Engineer: The target is a DUF3006 domain-containing protein: MVSDGTYTAVVDRFEGELAVLLLEADGETVDELVLDGEELPEAGRHVDAVLTVTLVDGETQEFAYEVDQTETRSERAQRRFDSLSQRLPTDEDGSDST

The starting nanobody, numbered sequentially, is: QVQLVESGGGLVQAGGSLRLSCAASGFTSSIKTMGWYRQAPGKEREFVAAIIVPGGLTYYADSVKGRFTISRDNAKNTVYLQMNSLKPEDTAVYYCAVSGGTVIRLPEFYKYWGQGTQVTVSS

All structures and binding changes here are computed, not measured.

The first step is G101V, at a CDR3 glycine with no steady target contact. Is it predicted to strengthen or weaken binding?

Analyst: Predicted to strengthen it, so this becomes the template. V101 nestles against target L55, G58, E59, T60 and Q61, and binder G100 and T102 gain hydrogen bonds to target G58 and Q61. Valine probably fills a vacant patch and steadies the loop.

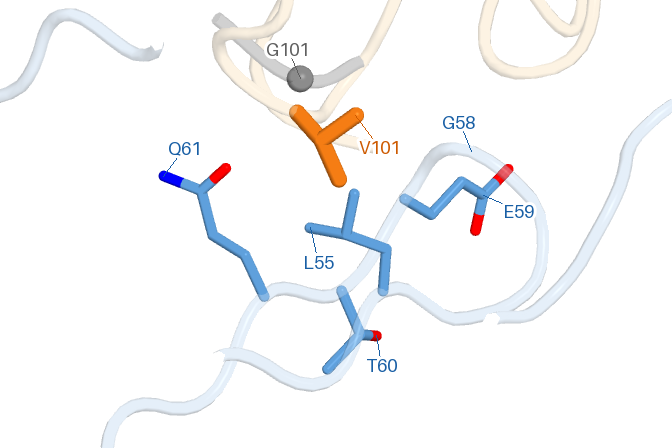
G101V beside target L55 and G58 to Q61, with the old side chain gray, the new one orange and target residues blue. Only one of the repeated predictions is pictured each time, with dashes for its possible hydrogen bonds; the text follows the consensus of the predictions, so the two can differ.

Engineer: In CDR2, I52 rests on target V34. Would I52N leave binding unaffected?

Analyst: No, predicted binding rises, and the substitution is kept. N52 still touches target V34 and also hydrogen-bonds to its backbone, which may explain the gain.

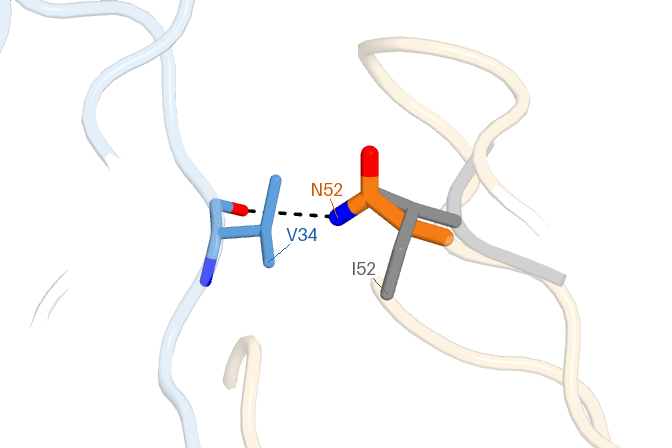
I52N beside target V34.

Engineer: Binder G55 grazes target L18, while binder E108 lies against target S3, sharing a backbone hydrogen bond. What's the verdict on G55L with E108S?

Analyst: Unfavorable: much weaker predicted binding. L55 reaches target L18 and V34, but binder N52 loses its hydrogen bond. S108 keeps only the backbone bond. Crowding in CDR2 or lost packing at 108 could be responsible.

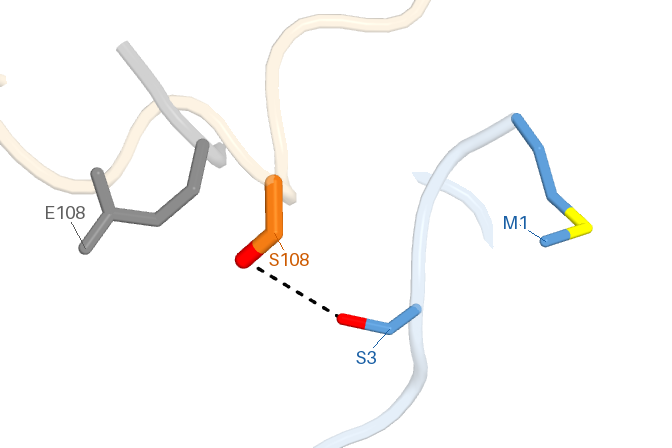
E108S beside target M1 and S3.

Engineer: The backbones of binder R105 and L106 hydrogen-bond to target D31, and L106 packs against target V30 and D31. Does R105E with L106I outperform the template?

Analyst: No, it is predicted to underperform badly, with no reliable pose. Glutamate may be repelled by target D31 and E32, though its effect can't be separated from isoleucine's.

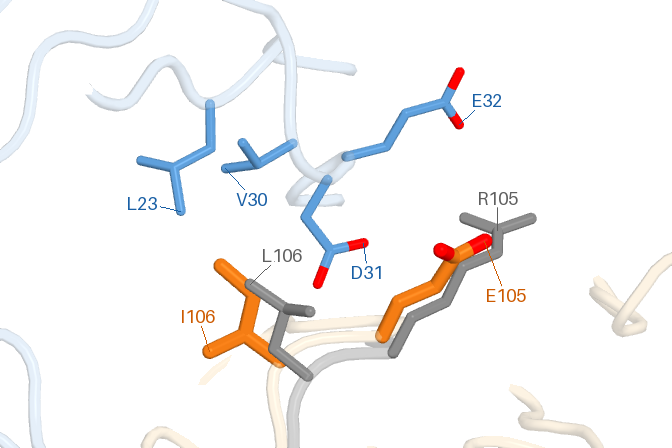
R105E and L106I beside target L23, V30, D31 and E32.

Engineer: In CDR1, S29 hydrogen-bonds to target E59. Pick the word for binding with S29A: stronger or weaker?

Analyst: Neither; the predictions are about equal, and the template keeps serine. Alanine makes no steady contact, so that bond seems to contribute little.

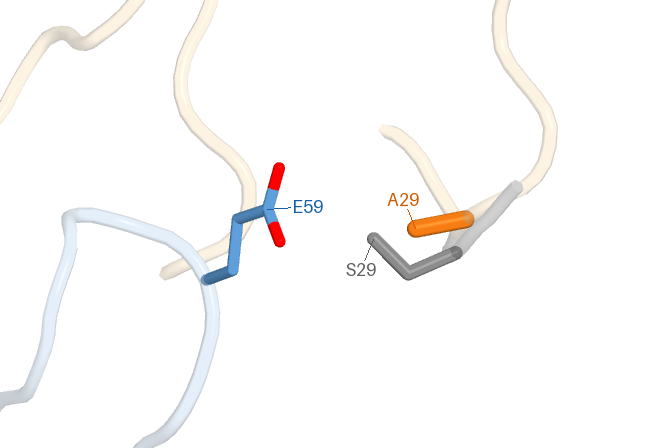
S29A beside target E59.

Engineer: Binder V103 touches target L33. Does V103F enhance binding?

Analyst: No, it sharply reduces predicted binding. The ring meets target L23 as well as L33, but binder V101 and L106 lose packing against target G58 and V30, respectively. Its bulk probably unseats the surrounding loop.

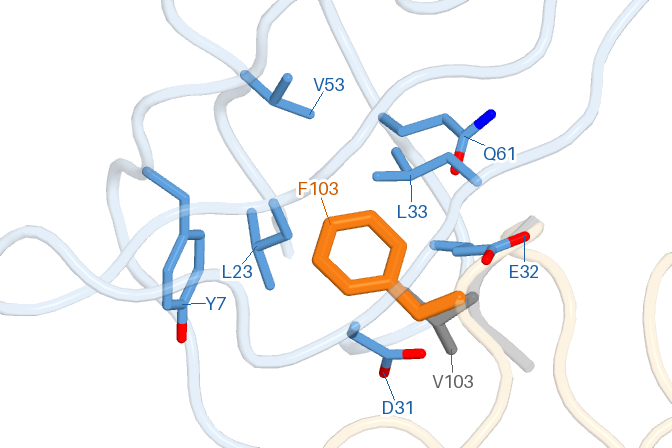
V103F amid target residues including Y7, L23 and L33.

Engineer: The next step, E108Y, replaces the binder glutamate that packs and backbone-bonds with target S3. Is it predicted to strengthen or weaken binding?

Analyst: Predicted to strengthen it, and it joins G101V and I52N in the template. Y108 lies along target V2, S3 and D4, hydrogen-bonding to D4's backbone and side chain. A neutral ring with a hydroxyl likely suits this acidic neighbor better than another negative charge.

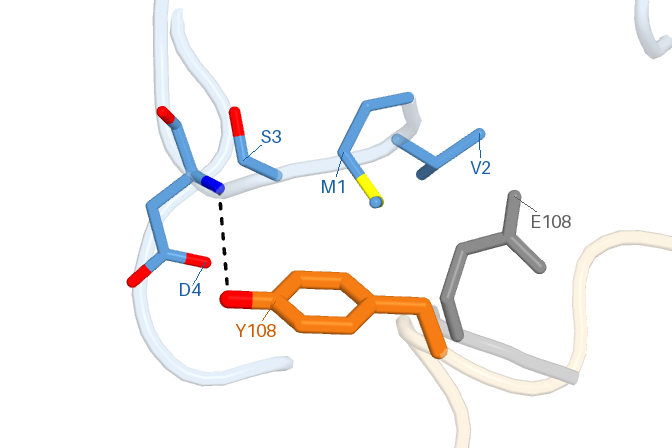
E108Y beside target M1, V2, S3 and D4.

Engineer: Binder I104 leans on target E32, and its backbone hydrogen-bonds to target D31 and E32. Would I104V leave binding unaffected?

Analyst: No, predicted binding drops steeply. V104 only brushes target E32 and V34, without those bonds. In this template, isoleucine's extra carbon may help hold the backbone in place.

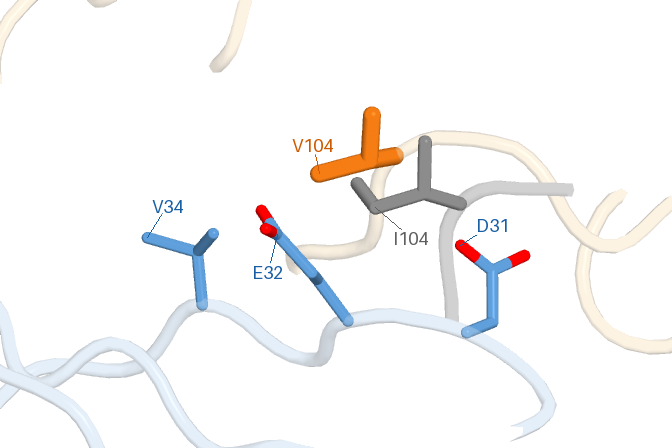
I104V beside target D31, E32 and V34.

Engineer: Binder Y59 hydrogen-bonds to target E32 and touches V34, while binder S99 skims target G58. What's the verdict on Y59R with S99K?

Analyst: Unfavorable: far weaker predicted binding, with no dependable pose to explain it. Losing the ring or fitting in a long lysine could each be costly, even against an acidic target.

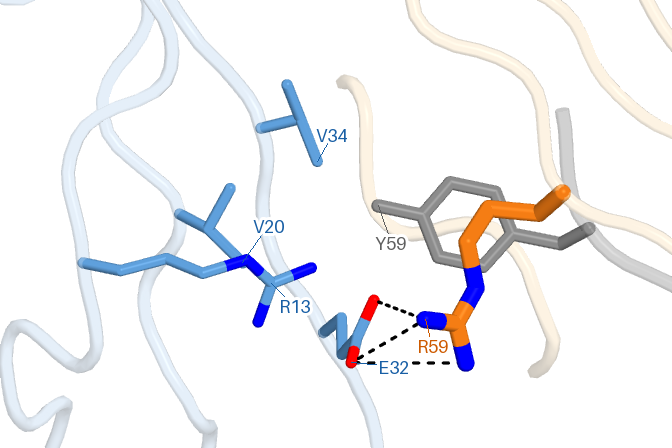
Y59R beside target R13, V20, E32 and V34.

Engineer: Binder G100 shares a backbone hydrogen bond with target G58. Does G100R outperform the template?

Analyst: No, they are predicted to perform alike, so glycine stays. R100 retains the bond and forms a salt bridge with target E59, but binder K111 loses its bridge to target D57. The changes may cancel.

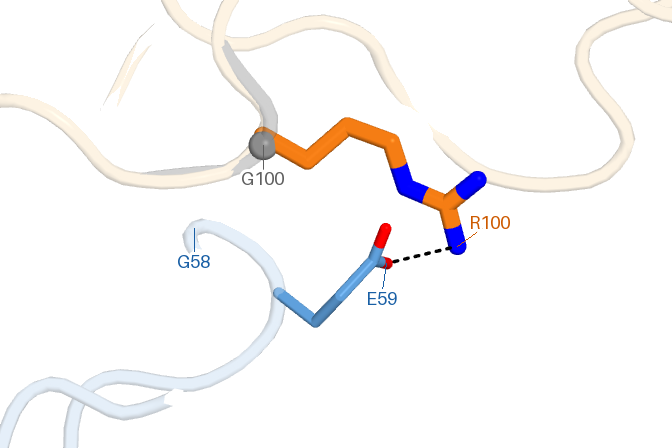
G100R beside target G58 and E59.

Engineer: Back to binder I104, which contacts target D31 and E32. Is binding stronger or weaker with I104F?

Analyst: Weaker, in the prediction. F104 trades those contacts for target V34, the pose shifts, and binder N52 loses its hold on V34. The ring is probably too large for the original arrangement.

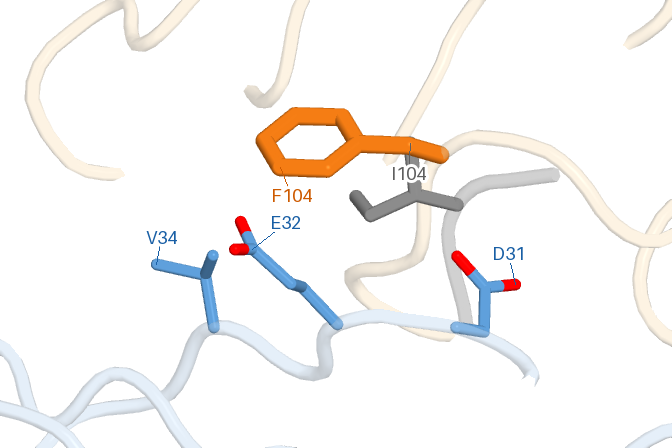
I104F beside target D31, E32 and V34.

Engineer: Binder T33, in CDR1, has no steady contact, and binder Y59 meets target E32 and V34. Does T33I with Y59F enhance binding?

Analyst: Yes, it enhances predicted binding, and both enter the template. I33 lightly touches target V34, while F59 stays against it and gives up the bond to target E32. Binder V101 and T102 gain bonds to the target backbone, though binder N52 loses its own. A more hydrophobic surface around V34 may help, but neither substitution can take sole credit.

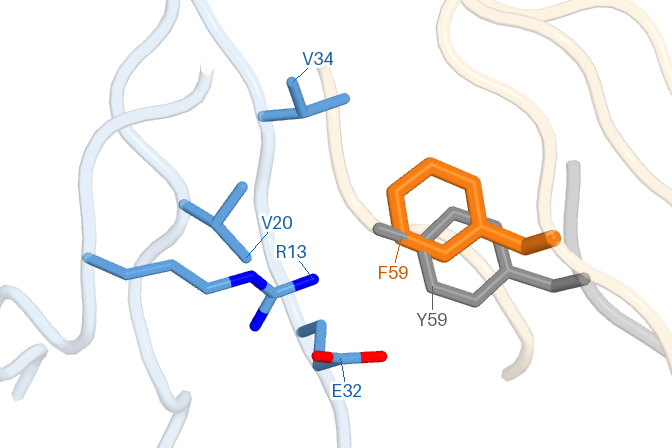
Y59F beside target R13, V20, E32 and V34.

Engineer: Binder G55 hardly reaches target L18. Is G55Q predicted to strengthen or weaken binding?

Analyst: Neither; predicted binding stays about the same, and the template is unchanged. Q55 hydrogen-bonds to target E17 and rests on L18. These added contacts don't explain the flat result.

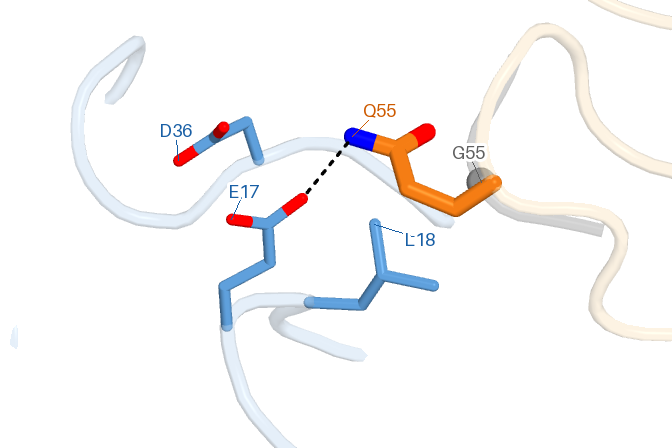
G55Q beside target E17, L18 and D36.

Engineer: Binder I104 now packs against target E32 and V34, with a backbone bond to E32. Would I104V leave this template's binding unaffected?

Analyst: Yes, essentially unaffected in the prediction, and isoleucine stays. This time V104 preserves both the bond and the packing at target E32. The templates differ only by T33I and Y59F, so that pair apparently makes the shorter side chain tolerable.

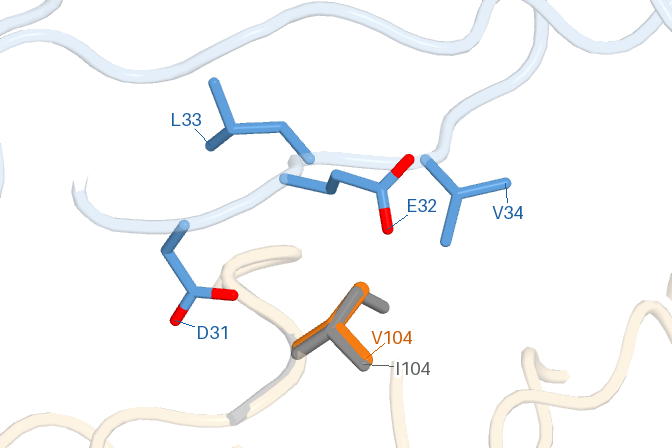
I104V beside target D31, E32, L33 and V34.

Engineer: Binder T102 touches and hydrogen-bonds to both target V34 and Q61. What's the verdict on T102I?

Analyst: Unfavorable: much weaker predicted binding. I102 contacts target L33, V34 and L35, but its only remaining hydrogen bond joins its backbone to V34's. Binder G100 and V101 also lose their bonds to target G58. Threonine's hydroxyl likely anchors this stretch in a way that hydrophobic packing can't replace.

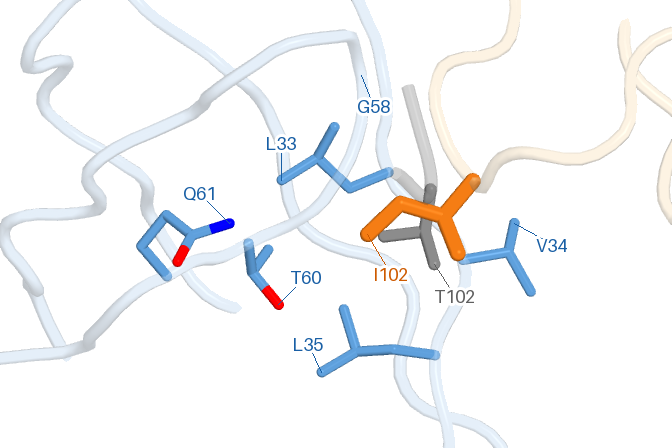
T102I amid target residues including L33, V34, L35 and Q61.

Engineer: Binder V103 now sits among target L23, D31, L33 and L55. Does V103R outperform the template?

Analyst: No, it is predicted to underperform by a wide margin, and no trustworthy pose emerges. A long, charged side chain probably fits poorly among those leucines, consistent with the size limit phenylalanine suggests.

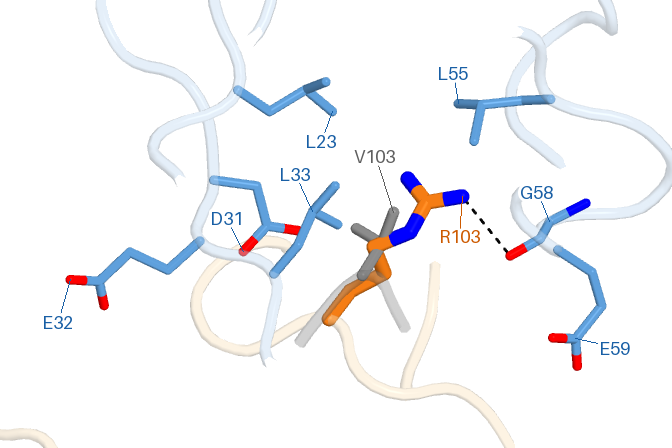
V103R amid target residues including L23, D31, L33 and L55.

Engineer: Which design comes out best overall?

Analyst: The one carrying T33I, I52N, Y59F, G101V and E108Y, with a confidently modelled interface and far better predicted binding than the start: QVQLVESGGGLVQAGGSLRLSCAASGFTSSIKIMGWYRQAPGKEREFVAAINVPGGLTFYADSVKGRFTISRDNAKNTVYLQMNSLKPEDTAVYYCAVSGVTVIRLPYFYKYWGQGTQVTVSS

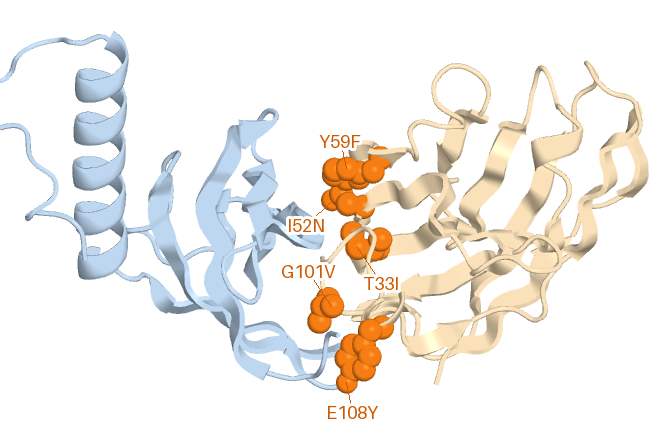
The final complex, with the target pale blue, the binder pale orange and side chains that differ from the start as orange spheres.

Engineer: What does this target want from a binder?

Analyst: The predictions favor a CDR3 whose backbone bonds along the target strand from D31 to V34, and to target G58. On the binder, they favor valine over glycine at 101, threonine's hydroxyl at 102, and a compact valine at 103 against the target's leucines. Isoleucine is the dependable choice at 104, with valine tolerated only once I33 and F59 are present. Tyrosine at 108 engages the target's N-terminus.

Around target V34, they favor binder N52, although its hydrogen bond doesn't persist, and the hydrophobic pair I33 and F59. Binder R105 and L106 are worth keeping together, with R105 forming salt bridges to target D31 and E32.

The predictions disfavor bulky side chains at binder 103 and 104, isoleucine at 102, and the pairs G55L with E108S, R105E with L106I, and Y59R with S99K. Polar side-chain contacts from binder 29, 55 and 100 make little computed difference, so an extra contact alone doesn't signal a better design.